Researcher: The target is the DNA/RNA-binding protein Alba: MTEDSIIYIGSKPVMTYVMAVLTAFNQKGADGVVLKARGQAISTAVDVAEVCRNRFISGLSKPEIEIGTEELEGQDGGKRNVSTIAISMRKEEGEAKKPAKKKKDEE

The starting design is a 73-residue minibinder: QFILNLEMFEGLERFAEEMRNAPNPEFRRLGRRADRIFERAKPTVDENDNVTLSEETAEKLAEIFDEYLKLKQ

The two are predicted to dock like this:
Amino acid sequence: MTEDSIIYIGSKPVMTYVMAVLTAFNQKGADGVVLKARGQAISTAVDVAEVCRNRFISGLSKPEIEIGTEELEGQDGGKRNVSTIAISMRKEEGEAKKPAKKKKDEE
Amino acid sequence: QFILNLEMFEGLERFAEEMRNAPNPEFRRLGRRADRIFERAKPTVDENDNVTLSEETAEKLAEIFDEYLKLKQ
């Protein structure tokens, strides 16, 4: 009964979020991590996903990306729209561990 | 607290090694700063192959690596 961990991206450095993603995969036994971001934080979320995938975690499937819009209420009572992203990172089932196939001539 | 497995921690070490071996002397200086952070923290591998980084250590490393990523662009 493993559920995805959700990390909300704000104004911290990219590498701080990267370390949180690594911890989620390692400590919580998570099968996947979802980065959620709005507005200016969207660029940071993409950076976090790219660093995790390219430099720290092998065997991640192609990220699933969902974009959208949220309506927020401002201090003045008015409404404003903000863009959103959800980036789902998930380890590939069993395929990241194919080391036994590279020695097939050992029959 | 940030808890990494050994492979993930080795990823941080490889990041610092990349910086130490870069042709840009500013990148090499950043790599040496990361090395000093690792040396002072002296992180150890526990019985479950986990490495725990304090929040302070992680923040210092994050600043160094983030600066490297920005300059490398």
């Amino acid at each position: 009964m493993t559920e995805d961990s959700i990390i909300y991206i704000g104004s911290k450095p990219v590498m701080t979020y990267v370390m949180a993603v690594l911890t989620a995969f390692n400590q919580k036994g998570a099968d996947g991590v979802v980065l959620k971001a709005r507005g200016q934080a969207i660029s940071t979320a993409v950076d976090v996903a790219e660093v995790c995938r390219n430099r720290f975690i092998s065997g991640l499937s192609k990220p699933e990306i969902e974009i959208g819009t949220e309506e927020l209420e401002g201090q003045d009572g008015g409404k404003r729209n903000v863009s959103t992203i959800a980036i789902s990172m998930r380890k590939e089932e069993g395929e990241a561990k194919k080391p036994a196939k590279k020695k097939k001539d050992e029959e | 607290q940030f808890i990494l497995n050994l492979e993930m921690f080795e990823g941080l070490e490889r990041f610092a090694e990349e910086m130490r071996n870069a042709p840009n002397p500013e990148f090499r200086r950043l790599g040496r700063r990361a090395d000093r952070i690792f040396e002072r923290a002296k992180p150890t591998v526990d019985e479950n192959d986990n490495v725990t980084l304090s929040e302070e250590t992680a923040e210092k490393l994050a600043e160094i690596f983030d600066e490297y990523l920005k300059l490398k662009q």

Where do they meet?

Modeller: On a mostly helical face of Alba, where M15, M19, L22 and F56 offer hydrophobic surface alongside polar N26 and Q27 and charged R55. The binder mainly uses its first strand and its first and third helices. Structures and outcomes here are all computed, so a prediction, not an assay, settles each comparison.

Researcher: The starting design is our incumbent, the best so far. Does E7->P + L12->V + D66->Y reduce its affinity?

Modeller: Yes, predicted affinity decreases. In the first helix, L12 rests against target M19 and F56, and E7 grazes target S58; in the third, D66 meets target P13. The variant cannot be placed reliably. Proline may disturb the helix and valine may reach less far, but no replacement is isolated.

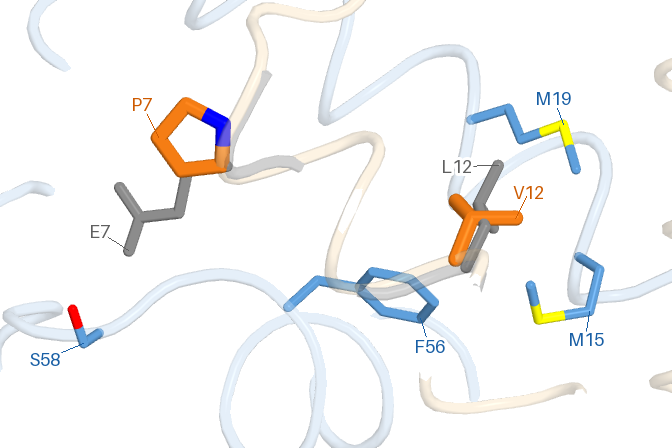
L12->V and E7->P laid onto the earlier pose, with old side chains gray, new ones orange, and target M15, M19, F56 and S58 blue. Here and below, any dashes link polar atoms that lie close in one sampled model; the text follows the consensus of the predictions, so the two can differ.

Researcher: Weaker or stronger: the binder with E10->R?

Modeller: Neither, as predicted. Neither side chain makes steady contact with Alba from this first-helix position, which probably explains why reversing the charge matters little.

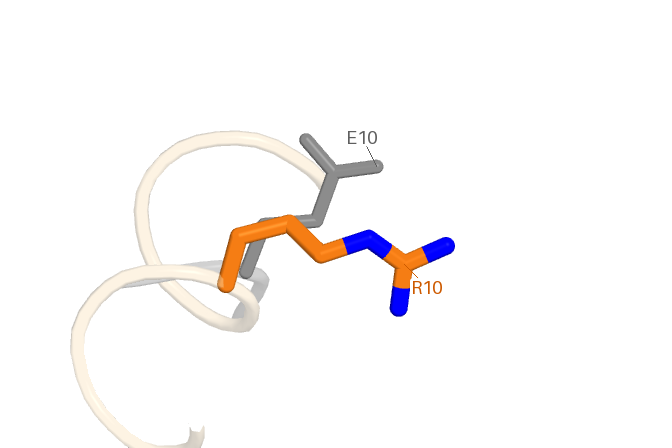
E10->R, with no target residue close enough to draw.

Researcher: Is L4->Q an improvement or a regression?

Modeller: A large predicted regression. L4, on the first strand, lies against target L22, and the variant has no dependable pose. A polar amide is probably a poor partner for that hydrophobic surface.

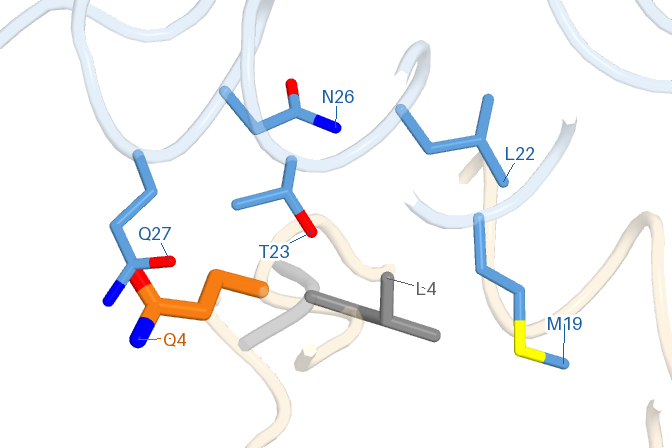
L4->Q beside target M19, L22, T23, N26 and Q27.

Researcher: Imagine the incumbent with only F15->E. How would affinity compare?

Modeller: It is predicted to be comparable. In the first helix, F15 lies against target M15 and R55. Glutamate instead forms a salt bridge with R55, while binder L12 loses target M19. The charge pair may offset the lost packing.

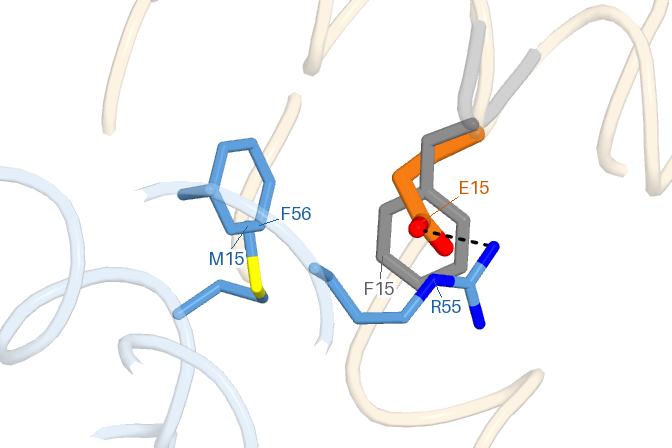
F15->E beside target M15, R55 and F56.

Researcher: How does binding shift, if at all, with L12->W + E18->Y + L69->S?

Modeller: Sharply downward in the prediction, with no reliable placement. Tryptophan may crowd target M19 and F56, tyrosine cannot keep binder E18's salt bridge to target R55, and serine shortens a third-helix residue that brushes target V51. Any of these could contribute.

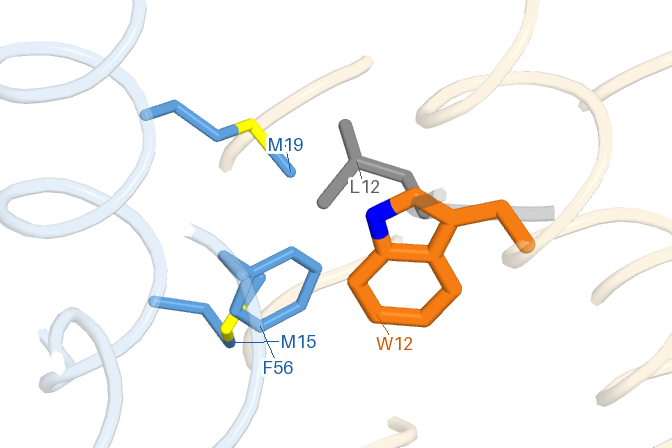
L12->W beside target M15, M19 and F56.

Researcher: What is your estimate: does K72->R strengthen, weaken or preserve binding?

Modeller: It preserves it, by this prediction. Both side chains put a positive charge at the end of the third helix near target R55, so any repulsion presumably remains.

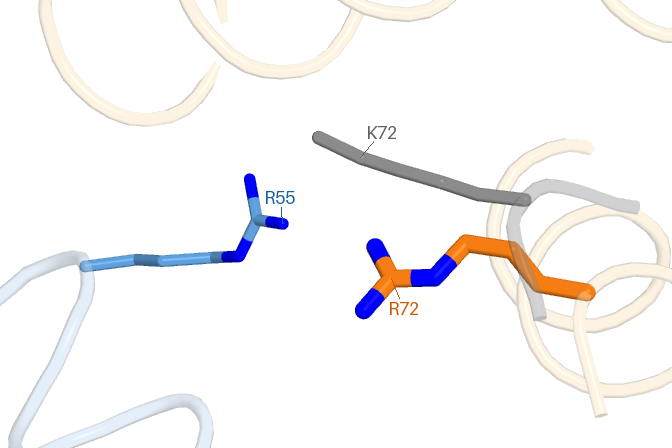
K72->R beside target R55.

Researcher: Does A58->S reduce affinity?

Modeller: No, computed affinity seems steady. Serine keeps alanine's contact from the third helix to target M19, although binder L12 loses its own contact there. A small hydroxyl appears tolerable.

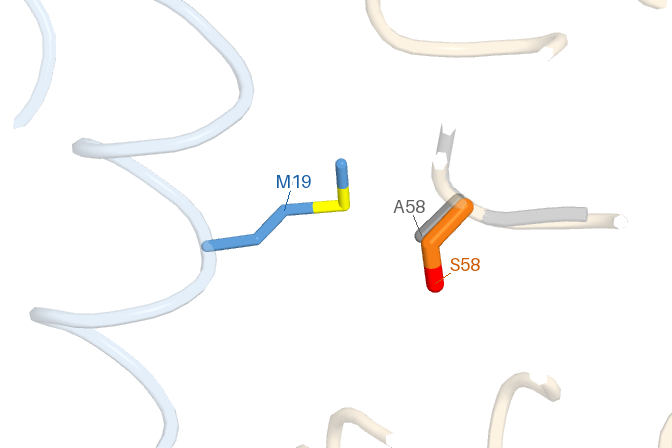
A58->S beside target M19.

Researcher: Weaker or stronger with F2->L + D66->V?

Modeller: Much weaker, as modelled. First-strand F2 covers target M19 and A20, and D66 meets target P13; the variant's placement is uncertain. Leucine offers less surface, while valine removes a polar group and suits helices poorly. This round cannot separate their effects.

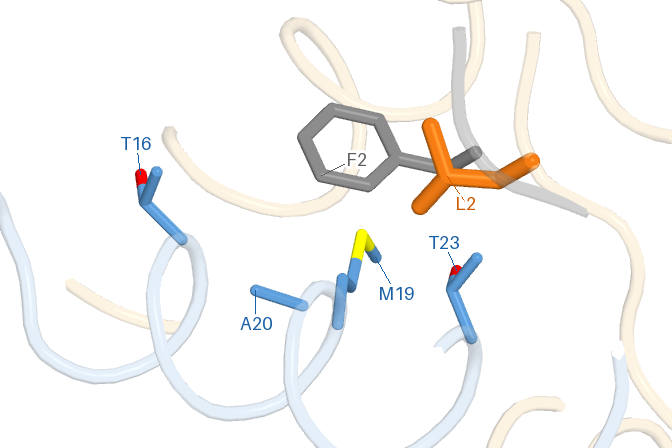
F2->L beside target T16, M19, A20 and T23.

Researcher: Is M8->V + G11->L an improvement or a regression?

Modeller: A predicted regression. Both sit in the first helix. Position 8 keeps target L22 but trades N26 for F56, and leucine at 11 presses on that same F56, which glycine only skimmed. Losing methionine's reach or crowding the helix may outweigh the new contacts.

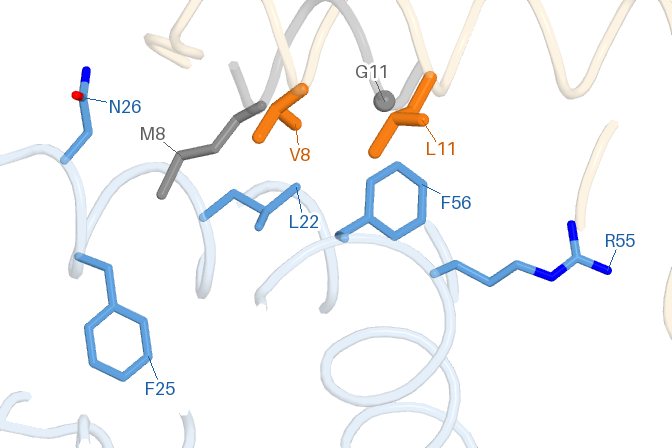
M8->V + G11->L beside target L22, F25, N26, R55 and F56.

Researcher: Suppose only F65->D differs. How would affinity compare?

Modeller: Predicted affinity is lower. F65, in the third helix, sits against target M15, and with aspartate no clear pose emerges. A short, charged side chain probably cannot replace the ring's hydrophobic contact.

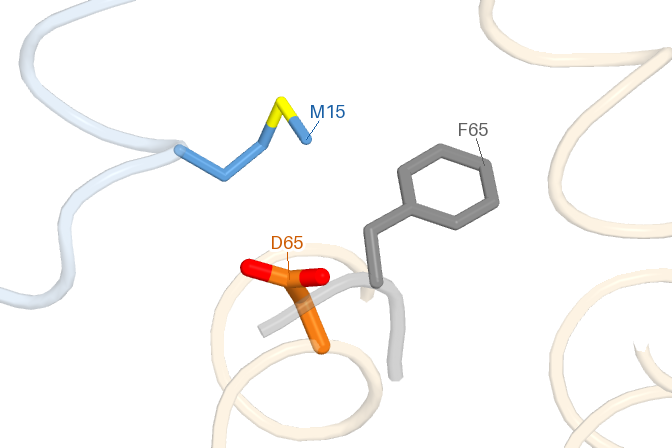
F65->D beside target M15.

Researcher: How does binding shift with E7->T + L12->E + K72->D?

Modeller: Far downward, as computed, leaving the starting design as incumbent. The variant has no trustworthy pose. Aspartate could in principle ease repulsion with target R55, but glutamate brings charge to hydrophobic target M19 and F56. That is a plausible cause, though not separated from the others, including threonine near target S58.

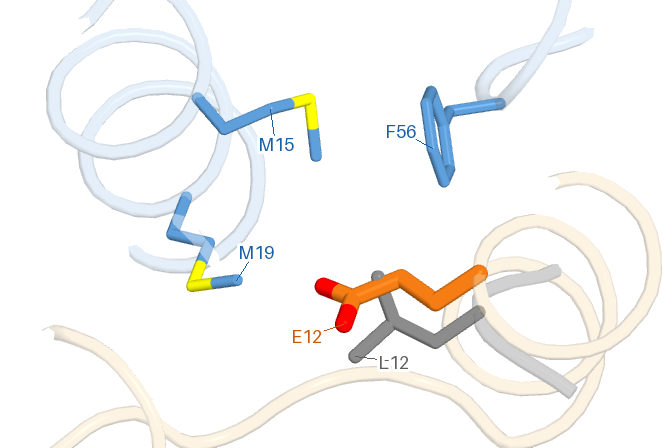
L12->E beside target M15, M19 and F56.

Researcher: Does L12->M + R14->D + D66->N strengthen, weaken or preserve binding?

Modeller: It strengthens it, by this prediction, and becomes the incumbent. M12 keeps target M19 and F56, while first-helix D14 gives up arginine's glancing contact with target R55. N66 retains target P13, adds packing against M15 and hydrogen-bonds to the backbone of V14 and M15.

Elsewhere, binder I3 moves a backbone hydrogen bond from target T23 to Q27, and binder E7 gains a hydrogen bond to the backbone of target S58. Binder F2 loses target A20, and binder F15 loses target M15. Asparagine's new bonds are an attractive explanation, but the gain belongs to the three replacements together.

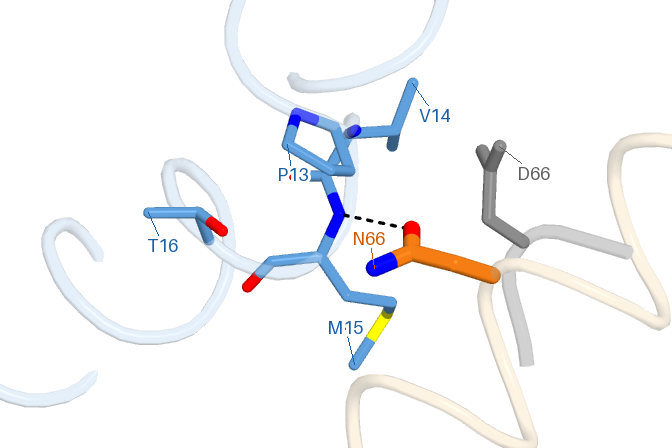
D66->N beside target P13, V14, M15 and T16.

Researcher: Does N66->W reduce the new incumbent's affinity?

Modeller: Yes, predicted affinity falls steeply, and the pose becomes uncertain. A bulky indole probably cannot reproduce asparagine's close fit and hydrogen bonds to the backbone of target V14 and M15.

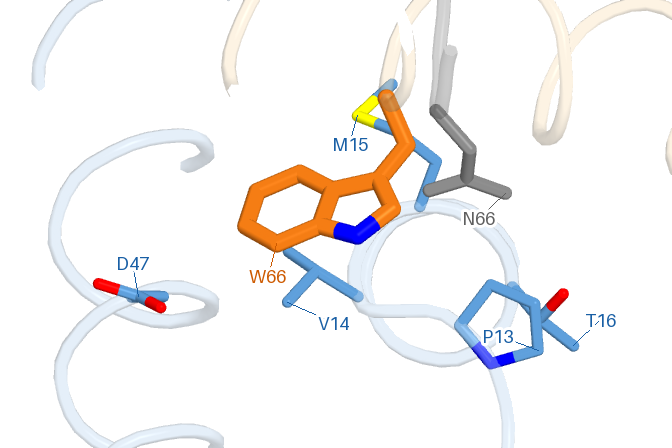
N66->W beside target P13, V14, M15, T16 and D47.

Researcher: Weaker or stronger with I3->H + E18->W?

Modeller: Far weaker in the prediction, with no settled placement. First-strand I3 makes backbone hydrogen bonds to target N26 and Q27 and leans on Q27. Histidine may support that strand less well, and tryptophan removes the salt bridge to target R55. Their shares are unknown.

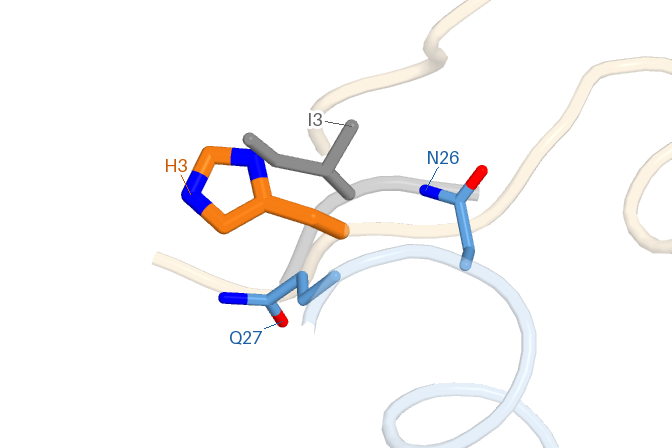
I3->H beside target N26 and Q27.

Researcher: Is F2->L alone an improvement or a regression?

Modeller: A predicted improvement, and it is carried forward. Leucine touches target M19 just as phenylalanine does, so the contacts do not explain the gain. The earlier loss with F2->L + D66->V may therefore stem from valine, although the background has changed.

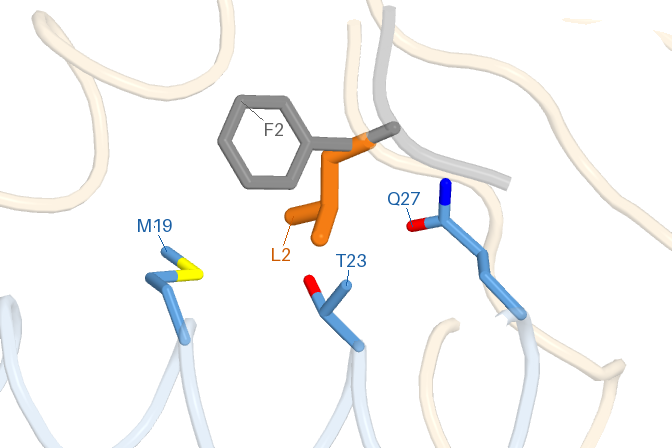
F2->L beside target M19, T23 and Q27.

Researcher: Imagine adding E10->R + F15->M. How would affinity compare?

Modeller: Modelled affinity is higher, making this the incumbent. R10 has no steady partner, while the binder's new M15 keeps target R55 and adds F56. Target M19 gains binder A62 and loses binder M12. Since E10->R alone is neutral in the starting design, flexible methionine is the likelier contributor, but it is not isolated.

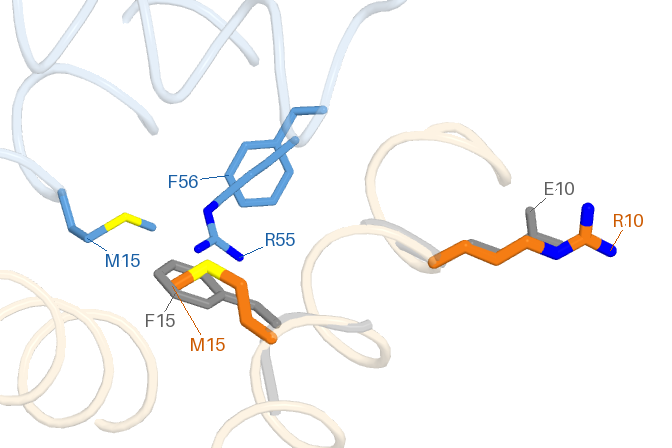
F15->M and E10->R, shown with target M15, R55 and F56.

Researcher: How does binding shift with N5->H?

Modeller: Predicted binding hardly shifts, so the incumbent stays. First-strand N5 rests on target N26, which histidine only brushes. Binder L2 gains target T23 and binder M12 regains target M19, while binder E7 loses a contact with target F56. These changes may cancel.

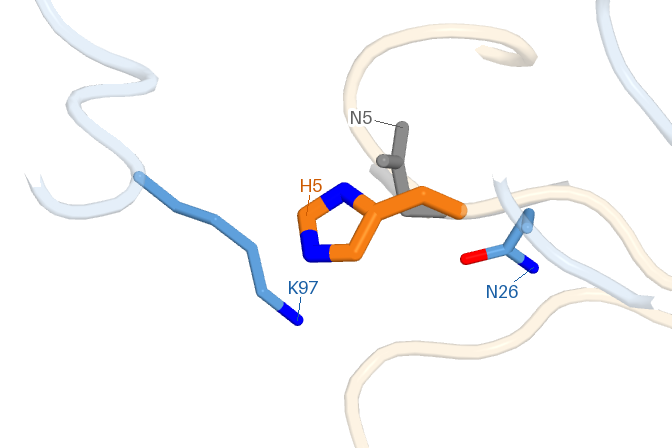
N5->H beside target N26 and K97.

Researcher: Does G11->A strengthen, weaken or preserve binding?

Modeller: It weakens it, by this prediction. Glycine lightly touches target R55 and F56. Alanine settles against F56, but binder E7 and M15 both lose that ring. Even a methyl may obstruct the neighbours' packing, consistent with the earlier loss involving leucine here.

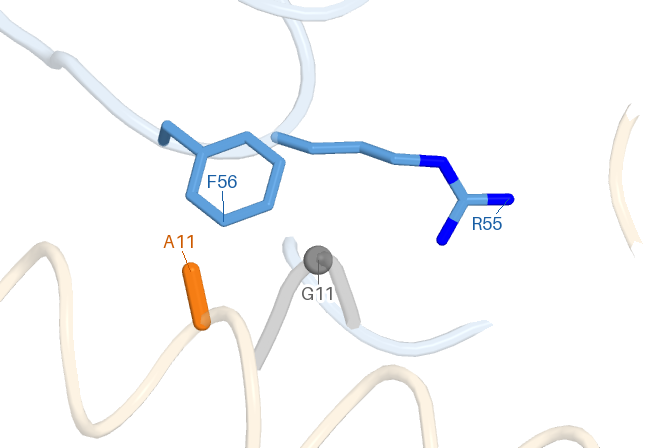
G11->A beside target R55 and F56.

Researcher: Which design is best overall?

Modeller: The one carrying F2->L + E10->R + L12->M + R14->D + F15->M + D66->N. It is predicted to bind far better than the start, with a confidently modelled interface. Its sequence is: QLILNLEMFRGMEDMAEEMRNAPNPEFRRLGRRADRIFERAKPTVDENDNVTLSEETAEKLAEIFNEYLKLKQ

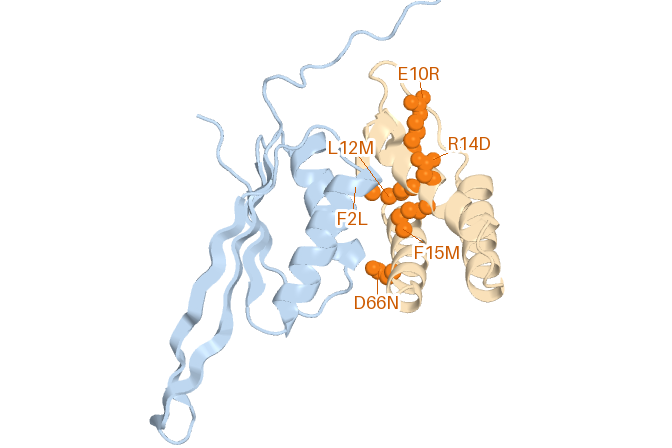
The final complex, with the target pale blue, the binder pale orange and side chains that differ from the start as orange spheres.

Researcher: What does Alba want from a binder?

Modeller: The predictions favor hydrophobic side chains over its hydrophobic face: binder L2 and A62 on target M19, binder L4 and M8 on target L22, and binder F65 and L69 on target M15. Around target F56, they favor methionines at binder positions 12 and 15, with glycine at 11 leaving room.

Polar contacts complete the modelled interface. Binder I3 makes backbone hydrogen bonds to target N26 and Q27, binder E7 bonds to target S58, binder E18 pairs with target R55, and the small amide of binder N66 meets the backbone of target V14 and M15.

Single replacements argue against glutamine at binder position 4, aspartate at 65, tryptophan at 66 and even alanine at 11. Valine, tryptophan or glutamate at 12, and aromatics at 18, look unfavorable too, but only on evidence from combined replacements.